Mutating a minibinder against dephospho-CoA kinase

The target was dephospho-CoA kinase from a Kordiimonadaceae bacterium.

Target sequence: MRTIGLTGSIGMGKTETAKMFAARGIPVFDSDAAAHTLLGPSGAAVEMVEKTFPGVKIDQQIDRKLLGQRVFNDSEALSRLENILHPMIQTLRDDFSRNTECDLVLFDIPLLFEKGYEADLDYSIVVSAPYEIQKERVLERPAMTEDRFKEILKKQMLDEEKRGRADFIIETGEGLQYAEKQVDDILKKLRKN

Starting binder sequence: MTIQEFWADKLQAMLDAKYSIEEVKAFAPEFVEEAKEQGFDEEEVEQGARDLIRLYKLLTGQQ

Modelled complex:
């Protein structure tokens, strides 16, 4: 089994590109979805979290607002919650890797290069688009402003640097068919090896 | 409204909108100013902003 890390700056099309890999039979691990499942309806963490913070369970799931009220400004409470959830999220990640029968798996990793995670992967892929397309996509989001977009970019590695470090680049600014062709070409190369 | 309720409201709104941690970090200074304008203690406000980042990473599975 070989591991692919998919990354890209805000607005570069990472989520849509991950779907293209999934549509081609590549298992995709999404840590946000995993965490949501643990606390959602009948999730594996629900009973332990309720036992630790009585009153936060509503309709067989954890009410994240009630949970927040119990842990904000209480460092010990926040640490207790982390001690419950971190191991469970890690177990889900490990089980994903162990239980897949595919030769290739993909991890969606927003800050892959910024946190040095490429050392733990067989391949890295960056999604990229021209700045003006990135800006248009980002500014369409609710509550997004040009100033907020610029602040986010200051905290990320430059797209140019990511492009220089990644094993593969997927250009998402040239339309859906071209992005899908690049996904196909990458998979063709990786499956030959 | 308590400081815990203030931050829990912000947390829920950002989770519902599916913001990334990068977006949350970019919004946090605005939320800090909003809380100070409502009269919350500055030290508690700043601690709550740090807690927001920790809790958001946890609830979205980011490490």
């Amino acid at each position: 089994m070989r591991t692919i890390g998919l990354t890209g700056s805000i607005g570069m099309g990472k989520t849509e590109t991950a779907k293209m890999f999934a549509a081609r039979g590549i298992p995709v691990f999404d840590s946000d979805a995993a965490a949501h499942t643990l606390l959602g309806p009948s999730g594996a963490a629900v009973e332990m979290v309720e036992k630790t913070f009585p009153g936060v369970k509503i309709d067989q799931q954890i009410d994240r607002k009630l949970l927040g009220q119990r842990v904000f400004n209480d460092s010990e409470a926040l640490s207790r919650l982390e001690n419950i959830l971190h191991p469970m999220i890690q177990t889900l990640r490990d089980d994903f890797s162990r239980n897949t029968e595919c030769d290739l798996v993909l991890f969606d990793i927003p800050l892959l290069f910024e946190k040095g995670y490429e050392a733990d992967l067989d391949y890295s892929i960056v999604v990229s688009a021209p700045y003006e397309i990135q800006k248009e996509r980002v500014l369409e989001r609710p509550a997004m402003t040009e100033d907020r977009f610029k602040e986010i970019l200051k905290k990320q590695m430059l797209d140019e640097e990511k492009r220089g470090r990644a094993d593969f680049i997927i250009e998402t600014g040239e339309g859906l068919q071209y992005a899908e062709k690049q996904v196909d070409d990458i998979l063709k190369k990786l499956r030959k090896n | 409204m308590t400081i815990q309720e203030f931050w829990a409201d912000k947390l829920q709104a950002m989770l519902d909108a599916k913001y990334s941690i990068e977006e949350v970090k970019a919004f946090a200074p605005e939320f800090v100013e909003e809380a100070k304008e409502q009269g919350f203690d500055e030290e508690e406000v700043e601690q709550g902003a740090r807690d927001l980042i920790r809790l958001y990473k946890l609830l979205t599975g980011q490490q």

All structures and binding effects described here were predicted by computation, and none was measured.

Round 1. Q4H changed a glutamine in the binder's first helix that lay against the target's Gln69 and Phe72. Predicted binding was about the same, so the starting design remained the current lead. His4 kept both contacts and added a hydrogen bond to the backbone of Phe72. An extra hydrogen bond may bring little when the groups involved must give up bonds to water to form it.

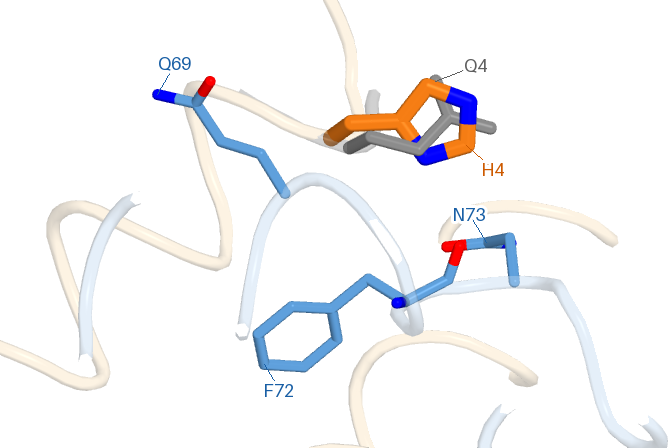
Q4H beside the target's Gln69, Phe72 and Asn73, with the old side chain in gray, the new one in orange and target residues in blue. Dashes in these pictures mark polar contacts in a single prediction; the text goes by what most predictions agree on, which may be fewer bonds.

Round 2. R54Q replaced an arginine in the binder's third helix that rested on the target's Leu78, hydrogen-bonded to Ser79 and formed a salt bridge with Glu82. The mutation was computed to be neutral and was not kept. Gln54 still covered Leu78 and now hydrogen-bonded to Glu82, while the binder's Leu58 lost contact with the target's His86. A neutral polar partner apparently served Glu82 about as well as a charged one.

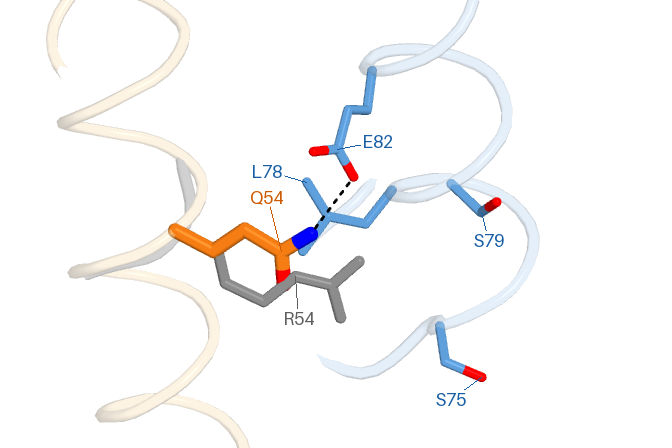
R54Q with the target's Ser75, Leu78, Ser79 and Glu82.

Round 3. E23R reversed the charge of a second-helix residue that touched the target's Ile10 and Ile152. Predicted binding was weaker, and Glu23 stayed. The arginine reached both isoleucines but brought its positive charge close to the target's Arg141, which also lost contact with the binder's Tyr19. Repulsion between the arginines probably outweighed a new contact between the binder's Gln63 and the target's Tyr117.

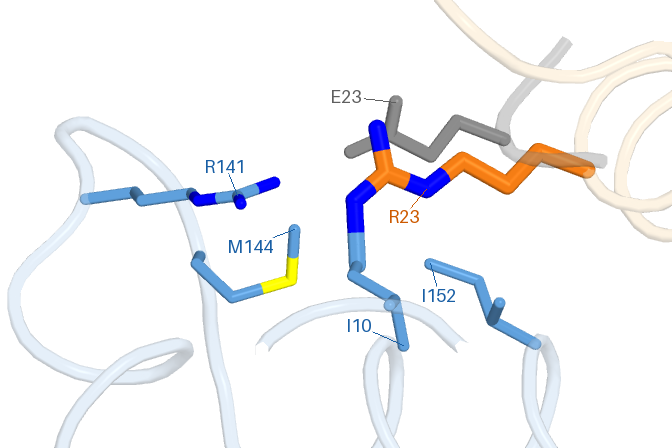
E23R among the target's Ile10, Arg141, Met144 and Ile152.

Round 4. Q63N shortened the binder's last residue, which made a backbone hydrogen bond with the target's Lys115. There was no clear change in predicted binding, and the current lead stood. Asn63 lost that bond and only grazed Lys115 and Tyr117. Chain ends are often mobile, which may explain why the loss mattered so little.

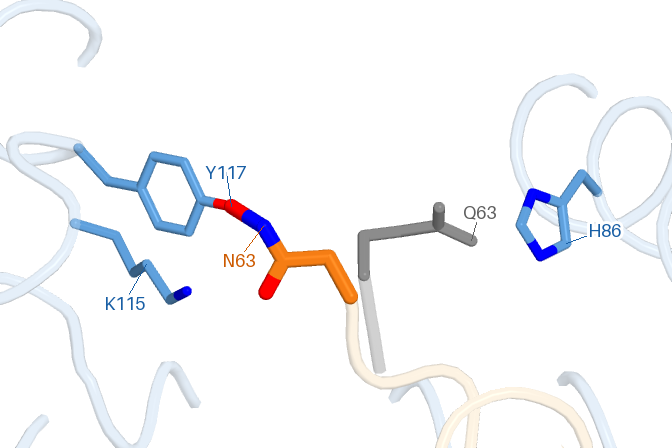
Q63N near the target's His86, Lys115 and Tyr117.

Round 5. L55N put a polar amide in place of a third-helix leucine nestled against the target's Val71, Phe72 and Leu78. The mutation was computed to be unfavorable and was dropped. Asn55 made only faint contact with those residues and Leu81. The binder's Ala8 also left the target's Lys65, and its Gly61 lost a backbone hydrogen bond to the target's Ser31. Asparagine likely covered this hydrophobic patch poorly, and the surrounding side chains offered its amide no hydrogen-bonding partner.

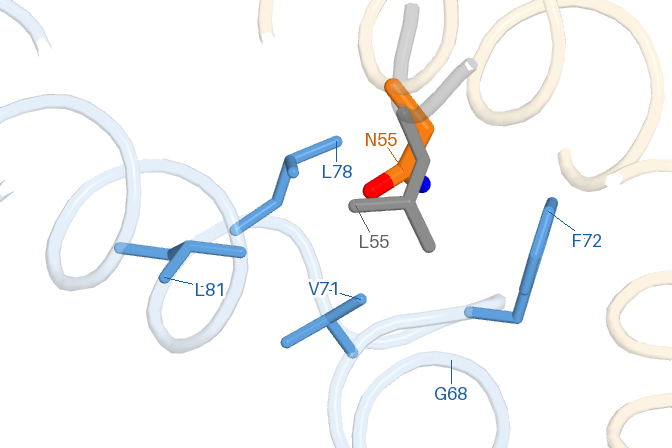
L55N facing the target's Gly68, Val71, Phe72, Leu78 and Leu81.

Round 6. L59E introduced a negative charge late in the third helix, where leucine only brushed the target's Asp32, Ala35, Leu39, Leu67 and Leu85. Predicted binding held roughly level, so the leucine was retained. Glu59 leaned on the target's Arg64 and formed a salt bridge with it. That pairing may have just repaid the cost of placing a charge near several nonpolar side chains.

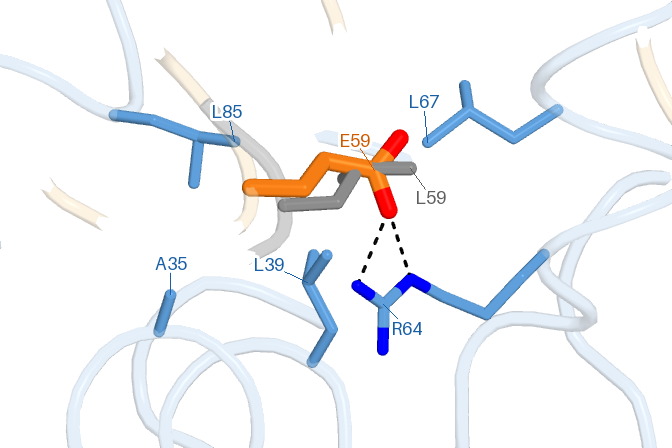
L59E with the target's Ala35, Leu39, Arg64, Leu67 and Leu85.

Round 7. L58F enlarged a third-helix residue seated against the target's Leu81, Glu82, Leu85 and His86. The result was weaker predicted binding, and the current lead was unchanged. Phe58 traded Leu81 for Ile89, and the binder's Leu55 came away from the target's Val71. Backbone hydrogen bonds from the binder's Thr60 and Gly61 to the target's Asp32 and Ser31 also disappeared. The ring was probably too bulky to fit without displacing this end of the helix.

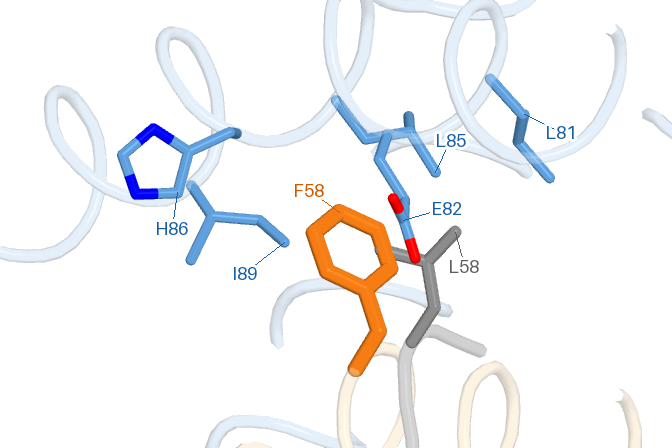
L58F against the target's Leu81, Glu82, Leu85, His86 and Ile89.

Round 8. E5M removed a charge from the first helix, at a residue touching the target's Gln69. Its computed effect was negligible, and it was not carried forward. Met5 met Gln69 just as the glutamate had. The contact seemed not to depend on charge, and methionine found no hydrophobic partner to exploit.

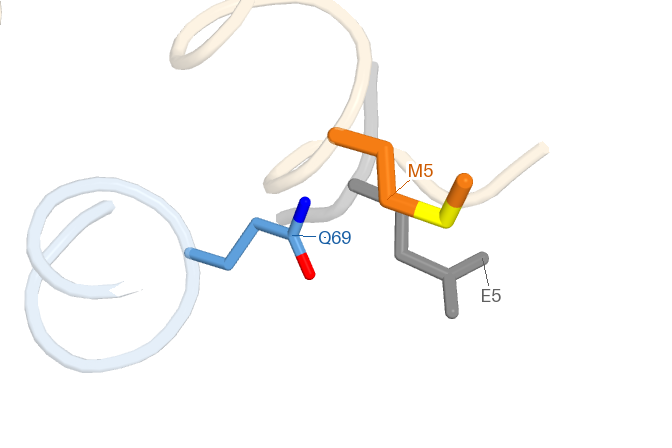
E5M next to the target's Gln69.

Round 9. W7F substituted a smaller aromatic ring for the first-helix tryptophan lying on the target's Phe72. Predicted binding was essentially unchanged, and Trp7 stayed. Phe7 preserved the contact, while the binder's Phe27 and Glu30 gained packing against the target's Ile152 and Arg148, respectively. A single ring appeared sufficient to cover this side of Phe72.

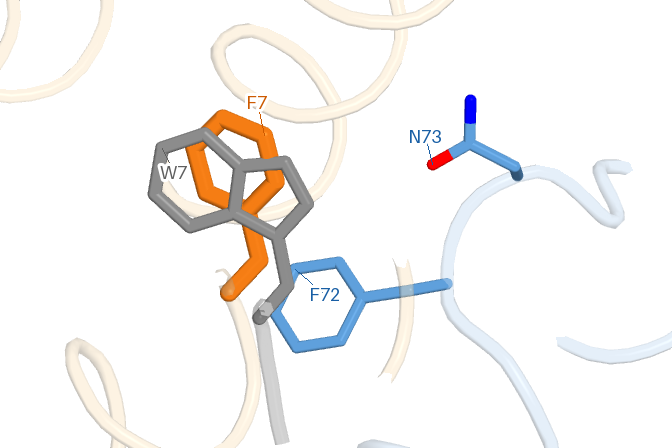
W7F beside the target's Phe72 and Asn73.

Round 10. D51E lengthened a third-helix aspartate that contacted the target's Phe72 and Leu78 and hydrogen-bonded to the backbone of Asn73. Computed as neither favorable nor unfavorable, the mutation was set aside. Glu51 maintained all of these interactions. The binder's Gln47 gained contact with Asn73, while its Arg54 lost the hydrogen bond to the target's Ser79. The site evidently had room for an extra methylene group.

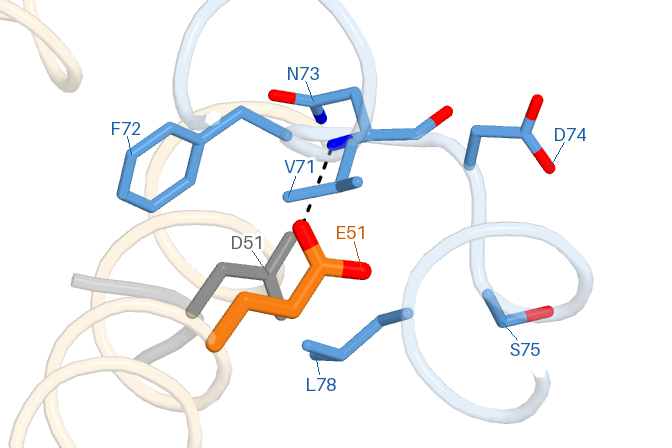
D51E with the target's Val71 to Ser75 and Leu78.

Round 11. T60S removed a methyl group at the end of the third helix, where the binder's backbone hydrogen-bonded to that of the target's Asp32. The two designs were comparable in predicted binding, so Thr60 remained. Serine preserved the bond, as might be expected for an interaction made by main-chain atoms.

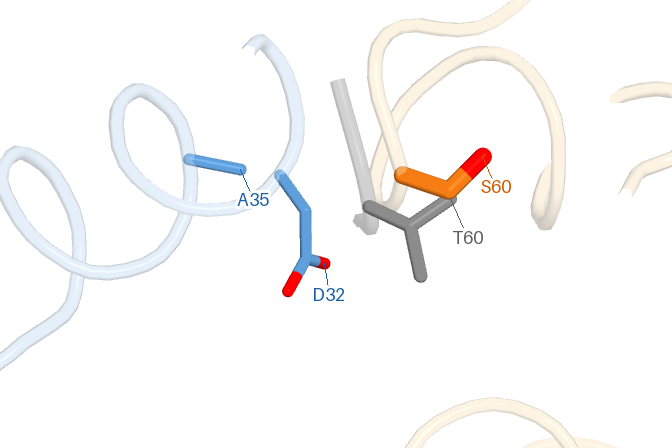
T60S near the target's Asp32 and Ala35.

Round 12. K57L replaced a third-helix lysine that had no consistent contact with the target. Predicted binding was stronger, and this design became the current lead. Leu57 only skimmed the target's Lys115, while the binder's Glu23 shifted from the target's Ile152 to Arg141. Such small contact changes did not explain the gain well. Removing a positive charge near Lys115 may have helped, as may leucine's strong preference for helices.

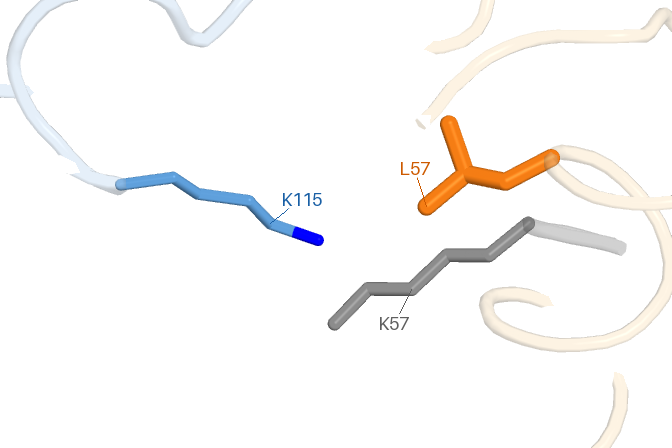
K57L beside the target's Lys115.

Round 13. D51Q, made on the lead carrying Leu57, neutralized the aspartate that met the target's Phe72, Leu78 and Asn73 backbone. Predicted binding showed little difference, and Asp51 was kept. Gln51 made the same contacts. The binder's Gln47 now touched and hydrogen-bonded to Asn73, while its Leu55 lost the target's Val71. Together with round 10, this suggested that hydrogen bonding mattered more at position 51 than charge or exact length.

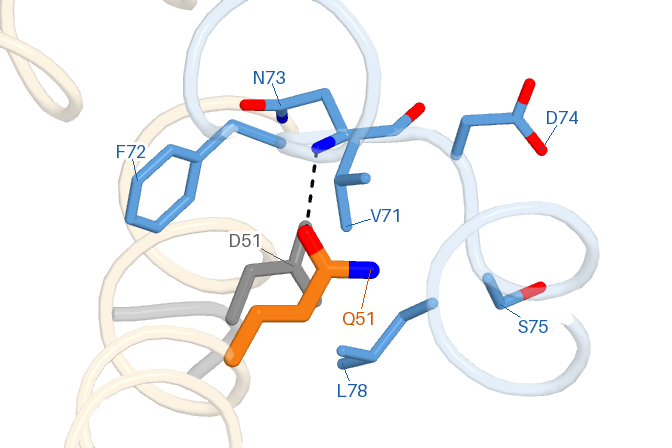
D51Q with the target's Val71 to Ser75 and Leu78.

Round 14. E30P placed proline in the second helix, replacing a glutamate that formed a salt bridge with the target's Arg148. The mutation was computed to be roughly neutral and was not adopted. Pro30 made only glancing contact with Arg148. The bridge probably contributed little, as is common for charge pairs exposed to water. Proline often disturbs helices, and the contacts did not show why it was tolerated here.

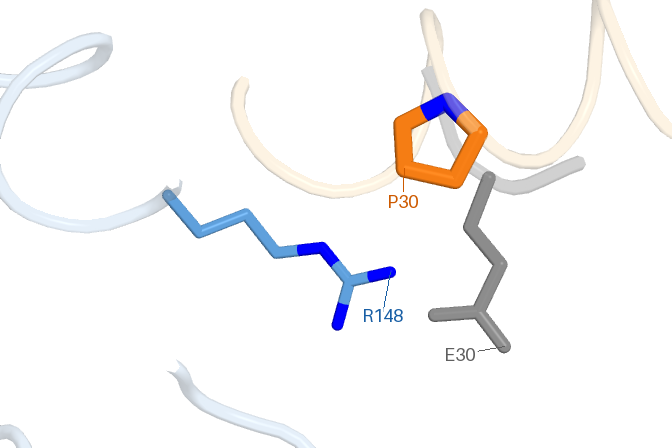
E30P opposite the target's Arg148.

Round 15. L57H exchanged the binder's leucine, in light contact with the target's Lys115, for a polar ring. This was computed to be unfavorable, so Leu57 stayed. His57 had no lasting target contact. Elsewhere, the binder's Glu23 moved from the target's Arg141 back to Ile152, and its Tyr19 and Ala26 picked up the target's Met144 and Lys155, respectively. Since histidine is mostly uncharged, removing lysine's charge was probably not the whole story in round 12. Leucine's nonpolar, helix-friendly character better fitted its advantage over both residues.

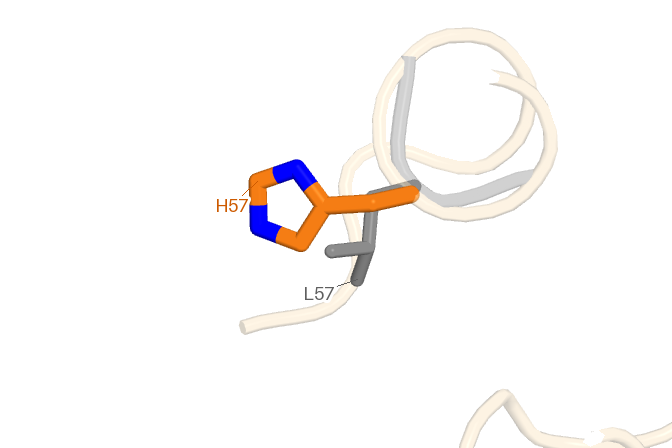
L57H, with the old binder laid onto the new pose and no target residue near enough to be drawn.

Round 16. L55F put an aromatic ring where the binder's leucine met the target's Val71, Phe72 and Leu78. Predicted binding weakened, and the mutation was discarded. Phe55 kept those contacts and also reached Leu67, Gly68 and Leu81, and the binder's Glu23 regained the target's Ile152. However, the binder's Ala8 left the target's Gln69, its Gln12 lost a hydrogen bond to the Lys65 backbone, and its Asp16 lost a salt bridge with Arg64. The larger ring may have wedged the first helix away. Taken with round 5, this pointed to a site needing both nonpolar character and leucine-like size.

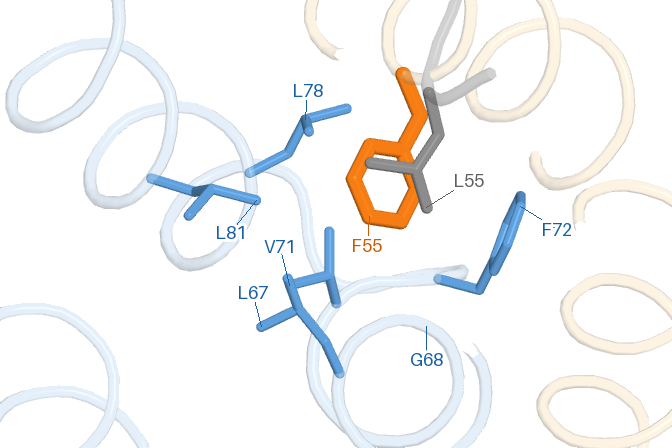
L55F among the target's Leu67, Gly68, Val71, Phe72, Leu78 and Leu81.

Round 17. Q62H changed a glutamine in the binder's C-terminal tail that rested on the target's Pro110. The mutation was computed to be favorable and joined Leu57 in the current lead. His62 contacted the target's Ser31 as well as Pro110, and the binder's Leu57 now settled on Pro110 too. The binder's Glu22 gained a salt bridge with the target's Lys14 and its Lys25 reached Leu111, although its Asp16 lost the bridge to Arg64. Flat rings often sit well against proline, so histidine may have steadied the tail and helped seat its neighbors.

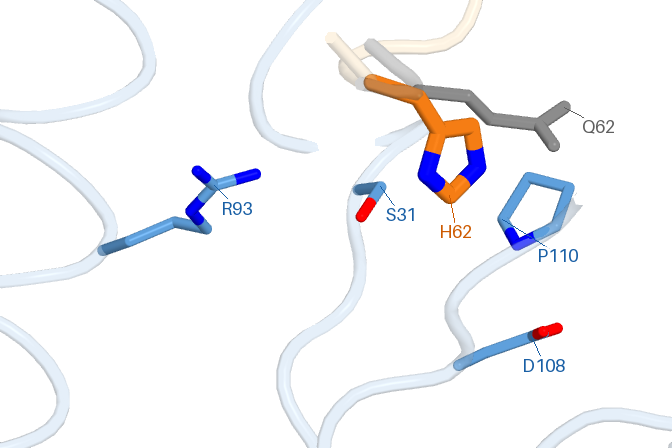
Q62H with the target's Ser31, Arg93, Asp108 and Pro110.

The best design overall was the double mutant K57L/Q62H. Its predicted binding was far stronger than that of the starting design, and its interface was modelled with confidence.

Final binder sequence: MTIQEFWADKLQAMLDAKYSIEEVKAFAPEFVEEAKEQGFDEEEVEQGARDLIRLYLLLTGHQ

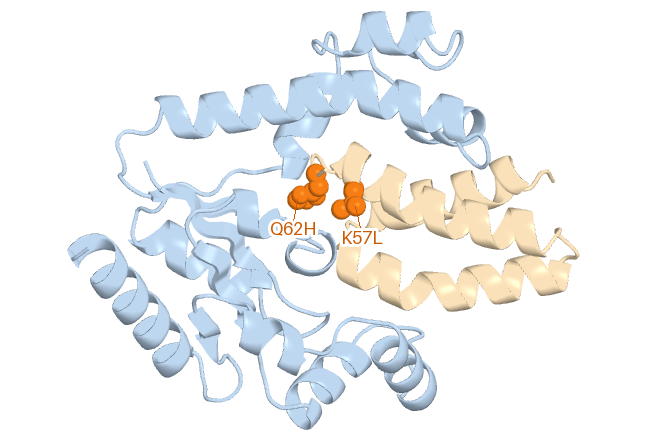
The final complex, with the target in pale blue, the binder in pale orange and the side chains changed by K57L/Q62H as orange spheres.

Against this target, the predictions favored a closely fitted hydrophobic center. The target's Phe72 was surrounded by the binder's Gln4, Trp7, Ala8, Leu11, Asp51, Leu52 and Leu55, and the binder's Leu55 and Leu58 extended the packing over the target's Val71, Leu78, Leu81 and Leu85. Leucine was preferred at both 55 and 58. Phenylalanine at either, or asparagine at 55, weakened predicted binding and disrupted backbone hydrogen bonds nearby.

Around the target's Pro110, the predictions favored nonpolar leucine over lysine or histidine at binder position 57, and histidine over glutamine at 62. They also favored glutamate over arginine at binder position 23, which formed a salt bridge with the target's Arg141 in the final model, so a positive charge there appeared best avoided.

Other binder positions allowed more choice: either aromatic residue tried at 7, an acid or amide able to bond to the target's Asn73 backbone at 51, and arginine or glutamine facing the target's Glu82 at 54. The substitutions at 4, 5, 30, 59, 60 and 63 made little computed difference, even when they added or removed a hydrogen bond or salt bridge. Overall, the predictions favored keeping the central leucines, avoiding extra bulk there and like charge near Arg141, and packing closely around Pro110.